# Stepwise redesign of a minibinder against a mycobacterial superoxide dismutase

The target was a sequence from Mycobacteriaceae annotated as superoxide dismutase, possibly representing one domain of the protein. The site lay mostly on helices and included both nonpolar and polar side chains.

Target sequence: MPDNAFDPSSLEVPKAADLRRAVEAVLLYRDQDISGVGMVLDEAAAEHRTTHVVAALLFLLNRELDQQARFHGEDAVVGALRTMIAAVAATEEDD

Starting binder: MESYEEKLAEIFKEALKKYRSFIKEFKEEHGDDGEESEDTEIYELIFGLLSVKDFLAEMFRILEE

Predicted starting complex, target first:
Amino acid sequence: MPDNAFDPSSLEVPKAADLRRAVEAVLLYRDQDISGVGMVLDEAAAEHRTTHVVAALLFLLNRELDQQARFHGEDAVVGALRTMIAAVAATEEDD
Amino acid sequence: MESYEEKLAEIFKEALKKYRSFIKEFKEEHGDDGEESEDTEIYELIFGLLSVKDFLAEMFRILEE
Repeated sequence: MPDNAFDPSSLEVPKAADLRRAVEAVLLYRDQDISGVGMVLDEAAAEHRTTHVVAALLFLLNRELDQQARFHGEDAVVGALRTMIAAVAATEEDD
Repeated sequence: MESYEEKLAEIFKEALKKYRSFIKEFKEEHGDDGEESEDTEIYELIFGLLSVKDFLAEMFRILEE
């Protein structure tokens, strides 16, 4: 009876297929293969897993930010992100 | 002599331009057959996340300078 099969930490981590699809999408996007990204997302959609691909991408992004913070310091990472947000806000007002 | 902030703003503008171009191209390839607003919004969010990741990689490379 696998009543407790779930690891609490795994409740926030997407299933293996979600992580695989997220990584595939990243590689295809870097290759500028928009049709390929669309095909990966269509596979997720057929399984009703597109939101889990979003969660997997956020998980990967957060891990990368953590690594950058260890390398450059948290203040540098947060400062860069705040600068990006300010640039977006200025661009939105010019629209 | 560009300031750090000016370099970041330029890198962001390039990333935003690339993201918008990819969304347009994606809609041209998929929008005729099955453009449903709910699925399209999620796909656009995913493309946005991919572009943010690409932008951050370049931004952190600049920080090493």

All structures and binding effects described here were inferred by computation, not observed experimentally. The starting binder, 65 residues long, could not be placed reliably on the target. At each step, a script made swaps in the template, meaning the best design so far, and the variant was compared with that template.

## 1. F60Y + L63F

Both swaps fell in binder helix 2, where F60 and L63 had no assignable contacts. Once they were in the sequence, predicted affinity was lower, and the template was kept. One added a hydroxyl and the other a bulky ring, but with the binding mode still unresolved, no structural cause could be identified.

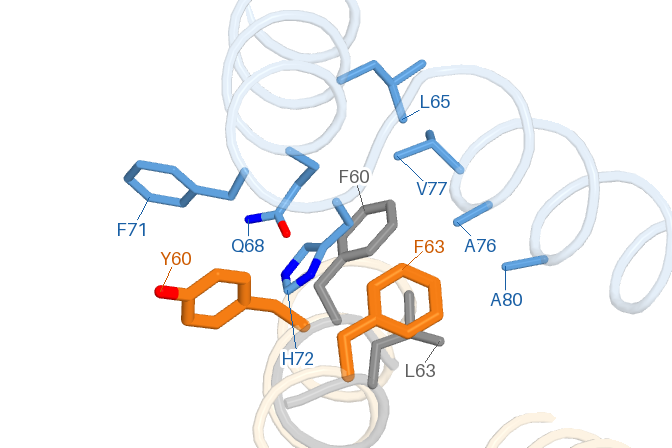
F60Y + L63F beside target L65, Q68, H72 and V77, with old side chains in gray, new ones in orange and target residues in blue. In every panel, a dashed line is a polar contact in that particular model; the discussion ignores those that don't recur across predictions.

## 2. F26L + S51V

Binder F26 in helix 1 and S51 in helix 2 had no known partners. When the swaps were introduced into the template, modelled binding weakened, and both were dropped. The variant also lacked a dependable placement. Losing a ring or placing β-branched valine in a helix may have been costly.

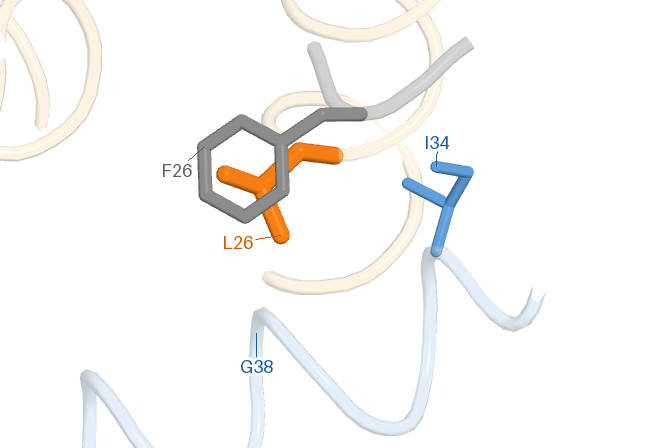
F26L near target I34 and G38.

## 3. E5T + F22H

These swaps removed a charge and made a ring more polar in binder helix 1, at positions with undetermined contacts. Computed affinity was roughly maintained relative to the template, which stayed in place. The complex remained uncertain, so the result said little about either position.

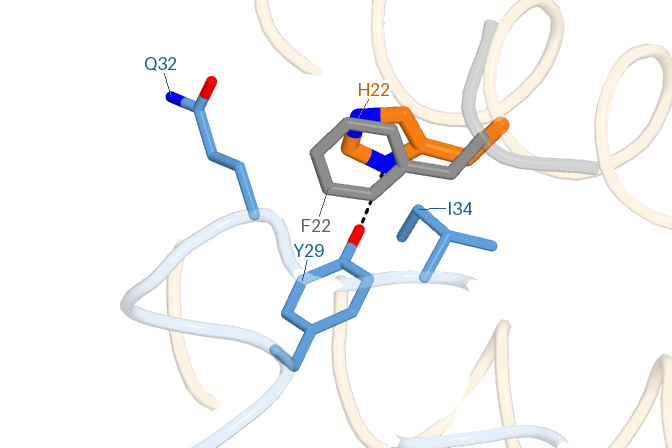
F22H near target Y29, Q32 and I34.

## 4. F12S + L49N

Binder F12 in helix 1 and L49 in helix 2, neither with established contacts, were exchanged for polar residues. The swaps undermined the predicted interaction and were discarded. No trustworthy arrangement emerged, although removing large hydrophobic side chains plausibly left less surface to bury.

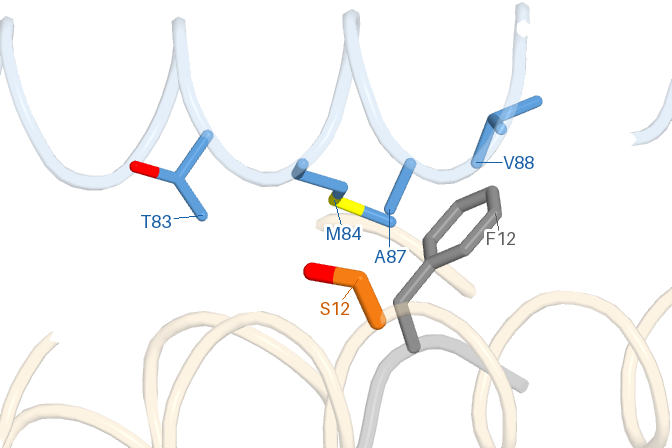
F12S near target T83, M84, A87 and V88.

## 5. H30K + D39E + K53I

Binder H30 lay in helix 1, and D39 and K53 in helix 2, all without defined partners. Predicted binding improved after these swaps, and the variant became the template.

The binder now adopted a credible position. Its I53 packed against target V26 and L57, E39 grazed target A45, and K30 made no persistent contact. Replacing a charge that is costly to bury with a hydrocarbon side chain was the likeliest explanation, though K53I was not tested alone.

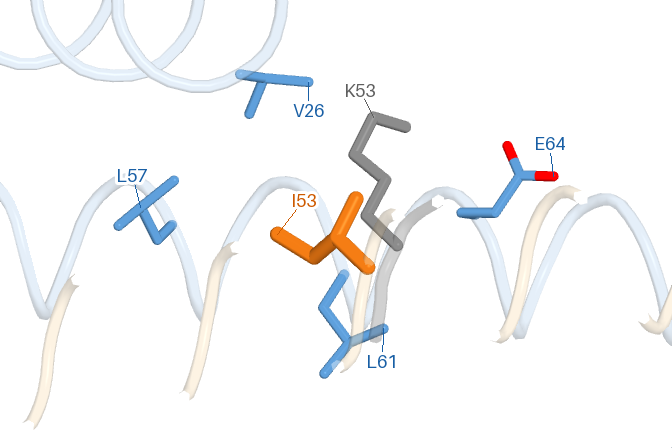
K53I among target V26, L57, L61 and E64.

## 6. K18N + S51F + F55Y

In binder helix 1, K18 brushed target Y29 and Q32. In helix 2, S51 rested against target Y29 and F55 against target M84. With the swaps in the sequence, affinity was predicted to be higher, and all were carried forward.

Binder Y55 retained target M84, while N18 only skimmed target Q32 and F51 only skimmed target Y29. Elsewhere, binder F22 shifted from target Q32 to V37, F47 reached target L41, and I53 added target L61. The gain may have reflected closer seating of these nonpolar side chains.

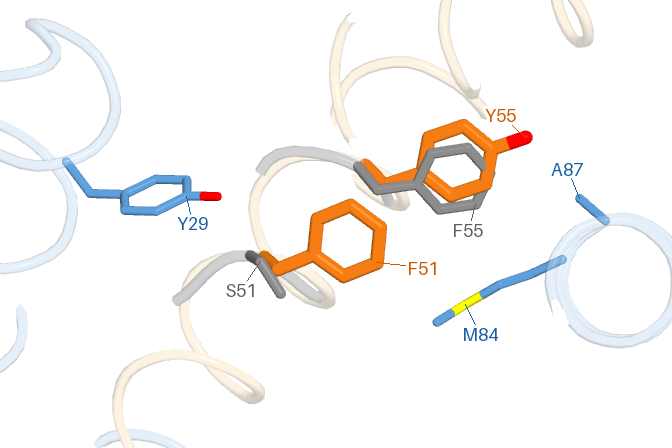
F55Y + S51F with target Y29, M84 and A87.

## 7. F12M + S21N

In binder helix 1, F12 packed against target A87 and V88, whereas S21 had no lasting contact. On introducing the swaps, computed binding improved, giving a new template.

Binder M12 kept those partners and added target M84, while N21 stayed off the interface. Flexible methionine may have fitted this nonpolar patch better than a rigid ring, while preserving the hydrophobic bulk that serine lacked in step 4.

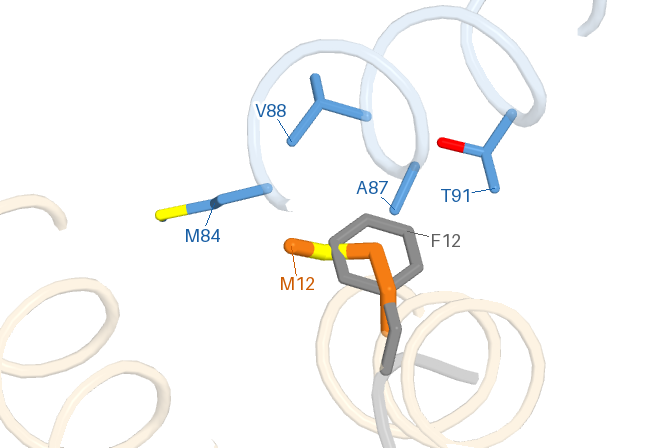
F12M near target M84, A87, V88 and T91.

## 8. L56V + E64S

In binder helix 2, L56 lay against target L81 and M84, and E64 made marginal contact with target H72. Predicted affinity increased relative to the template, and both swaps were retained.

Binder V56 packed on target L61 instead, and S64 hydrogen-bonded to target H72. Binder Y4 and E5 gained packing on target A80 and T83, respectively, while D54 lost its packing on target R30. The shorter side chains may have let the start of helix 1 settle onto the target, although their separate contributions were unknown.

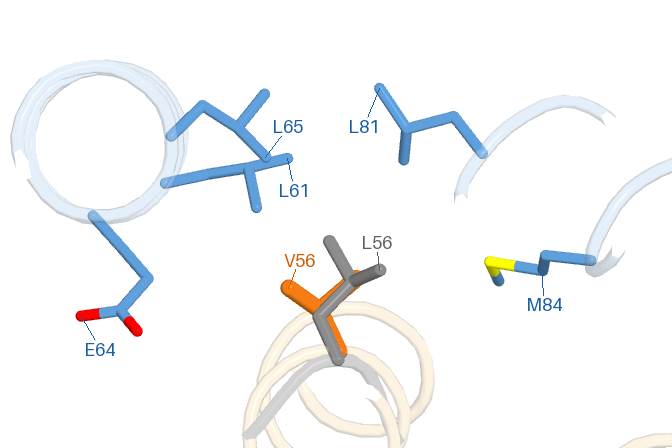
L56V among target L61, L65, L81 and M84.

## 9. L8I + E25K

In binder helix 1, L8 contacted target T83 and E25 contacted target I34. The swaps undermined the modelled interaction, so the template was unchanged. Binder I8 and K25 kept the same partners, and the contacts therefore did not explain the decline. Isoleucine's lower helix propensity or the charge reversal could have contributed.

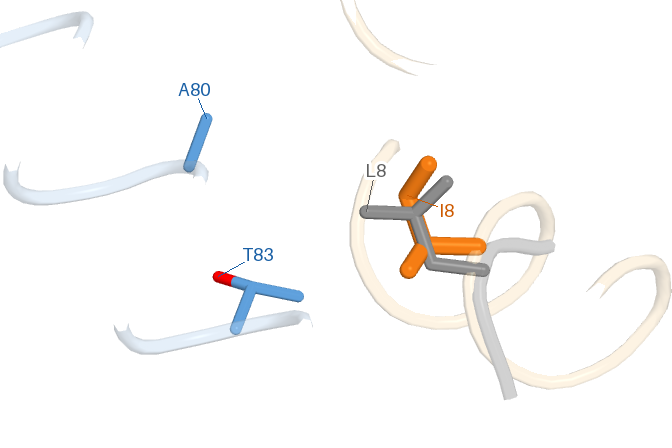
L8I beside target A80 and T83.

## 10. I46A + V56L

In binder helix 2, I46 nestled among target L41, V53, V54 and L57, and V56 touched target L61. Predicted binding deteriorated sharply after the swaps, and neither was kept.

Binder A46 retained only target L41, and L56 returned to target L81 and M84. Binder Y4, E5 and L8 lost their packing on target A80 and T83, despite gains elsewhere, including binder Y43 on target A45. Alanine probably left a hydrophobic pocket underfilled, but the partial reversal of step 8 may also have mattered.

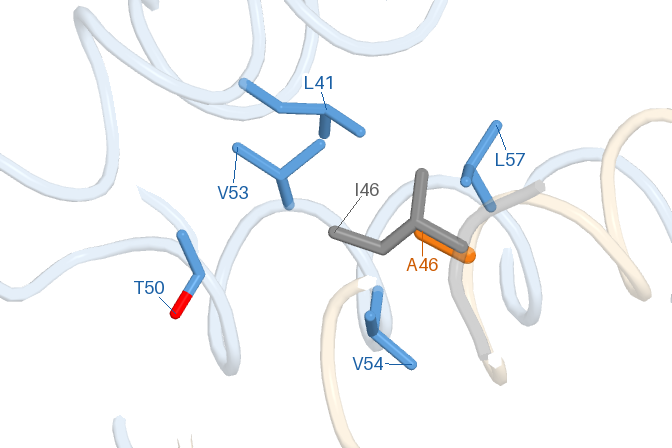
I46A among target L41, V53, V54 and L57.

## 11. L16Y + L50M + M59L

Binder L16 in helix 1 lay on target T91. In helix 2, L50 packed against target A25, V26, Y29 and L57, and M59 against target A80 and L81. Once the swaps were present, computed affinity was far lower, and the template stood.

Binder Y16 kept target T91 and added a hydrogen bond to target D95, and M50 kept its neighbours. However, L59 lost target L81, and binder Y4 and E5 disengaged. Branched leucine may have lacked methionine's reach, though the three swaps could not be separated.

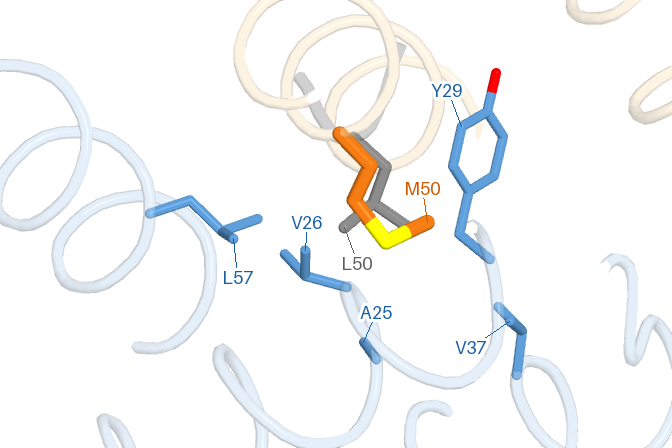
L50M near target A25, V26, Y29 and L57.

## 12. L49P + S64L

In binder helix 2, L49 packed against target V54, L57 and L58, and S64 hydrogen-bonded to target H72. With these swaps in the template, predicted binding was greatly weakened, and they were rejected.

The binder could no longer be positioned reliably. Proline probably distorted the helix, and leucine could not supply serine's hydrogen bond. Together with step 4, this was consistent with position 49 needing a helix-compatible hydrophobic residue.

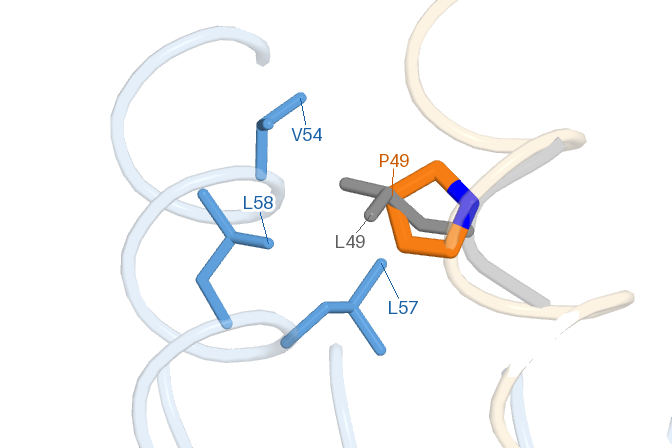
L49P near target V54, L57 and L58.

## 13. E29Y + I46F + F60L

Binder E29 in helix 1 hydrogen-bonded to target S35. In helix 2, I46 occupied the pocket around target L41 and V53, and F60 lay against target L65, Q68 and V77. Modelled affinity decreased steeply relative to the template, which was retained.

The variant had no well-defined binding mode. A ring at position 46 may have crowded the pocket, but losing the carboxylate at 29 or the ring at 60 could also have been responsible.

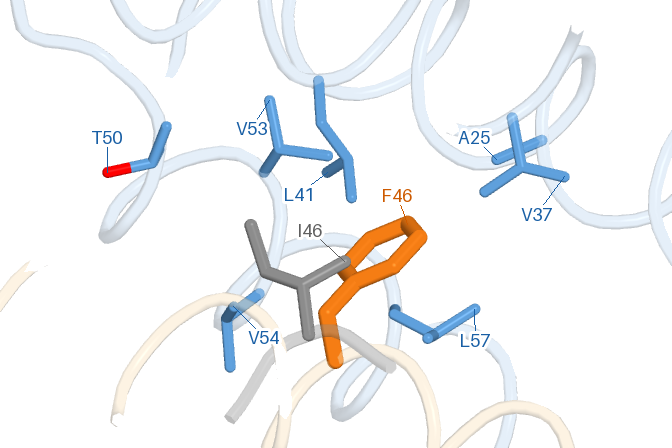
I46F among target L41, T50, V53, V54 and L57.

## 14. I23V + M59R

Binder I23 in helix 1 had no consistent target contact, while M59 in helix 2 packed on target A80 and L81. The swaps severely undermined the predicted interaction and were not adopted.

Binder V23 remained uninvolved, and R59 kept only target A80. Binder Y4, E5 and L8 lost their packing, although F51 gained target M84 and V88. Arginine's charge probably suited this nonpolar patch poorly. As with leucine in step 11, replacing methionine coincided with losing target L81.

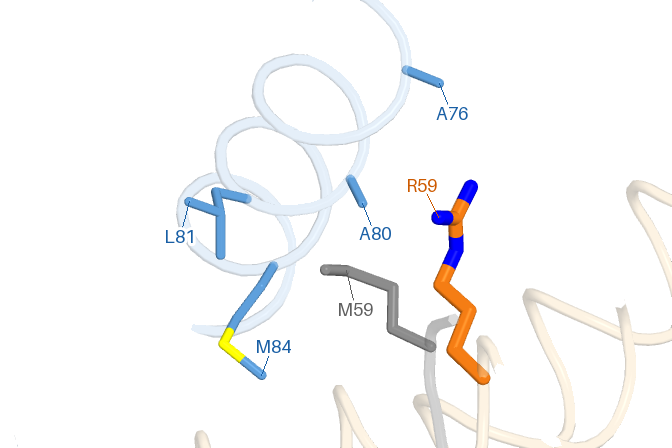
M59R near target A76, A80, L81 and M84.

## 15. I46L + L63A

In binder helix 2, I46 contacted target L41, V53, V54 and L57, and L63 leaned on target H72. Computed binding deteriorated markedly after the swaps, and the template was kept.

Binder L46 no longer reached target L57, A63 scarcely met target H72, and Y4, E5 and L8 again came away. A new hydrogen bond from binder R20 to target T91 did not compensate. Alanine, phenylalanine and leucine at position 46 had all accompanied large predicted losses, suggesting a shape-selective pocket, although none was tested alone.

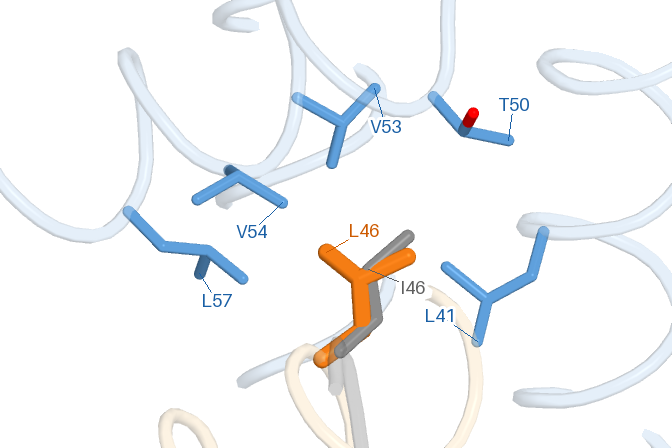
I46L among target L41, V53, V54 and L57.

## 16. F47L + L50V

In binder helix 2, F47 packed against target V37 and L41, and L50 against target A25, V26, Y29 and L57. With the swaps in the sequence, predicted affinity was higher, and the variant became the template.

Binder L47 kept only target L41, while V50 kept all its partners. In helix 1, binder Y19, F22 and F26 gained packing on target Y29, Q32 and V37, respectively. Trimming helix 2 may have made room for these rings to approach.

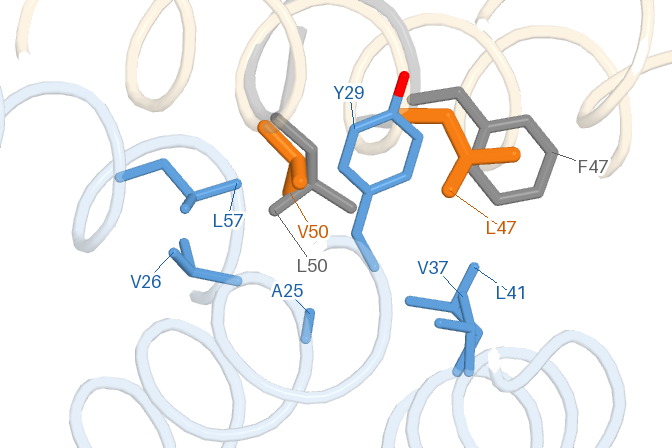
L50V + F47L with target V26, Y29, V37, L41 and L57.

## 17. R20K + L45I + V50L

Binder R20 in helix 1 formed a salt bridge with target D95. In helix 2, L45 touched target V54, and V50 lay against target A25, V26, Y29 and L57. When the swaps were introduced, modelled binding was essentially unchanged, and the template stayed.

Each new residue preserved its predecessor's contacts, although binder Y19 lost target Y29. These positions apparently tolerated conservative changes. The neutral return to L50 hinted that F47L mattered more in step 16, without proving it.

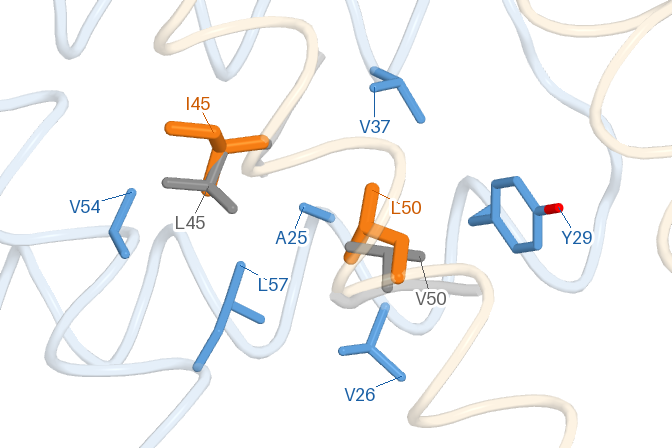
V50L + L45I with target A25, V26, Y29, V54 and L57.

## What the predictions favored at this target

The best design came from step 16 and combined the swaps of steps 5, 6, 7, 8 and 16. It was predicted to bind far better than the starting design, with a confidently modelled interface.

Final binder: MESYEEKLAEIMKEALKNYRNFIKEFKEEKGDDGEESEETEIYELILGLVFVIDYVAEMFRILSE

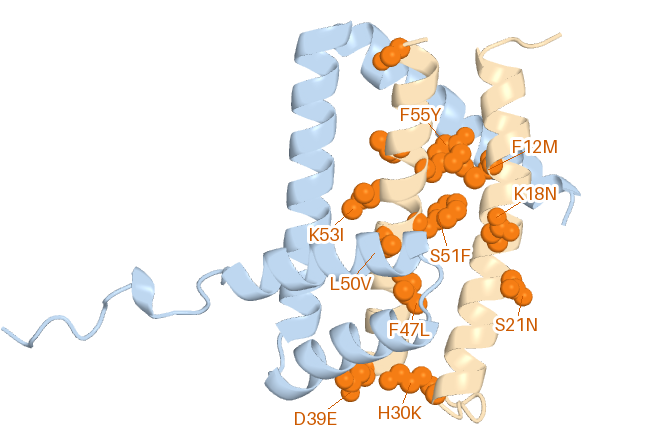
The final complex, with the target in pale blue, the binder in pale orange and side chains differing from the start as orange spheres.

The predictions favored an aliphatic center on binder helix 2: isoleucine at 46 against target L41, V53, V54 and L57, leucine at 49 against target V54, L57 and L58, valine or leucine at 50, and isoleucine at 53 against target V26, L57 and L61. Smaller residues at 47 and 56 accompanied closer packing of helix 1. Further along, binder M59 covered target A80 and L81, and F60 covered target L65 and V77.

On helix 1, the favored design placed methionine at 12 against target M84, A87 and V88, and aromatic residues at 19, 22 and 26 along target Y29, I34 and V37. Polar contacts completed the modelled interface: binder R20, K30 and D54 formed salt bridges with target D95, D42 and R30, respectively, and binder E29, Y43 and S64 hydrogen-bonded to target S35, D42 and H72.

The predictions disfavored variants that replaced I46 or M59, put proline or asparagine at 49, or loosened the start of helix 1 from target A80 and T83. Because every step combined swaps, these position-specific preferences remained inferences.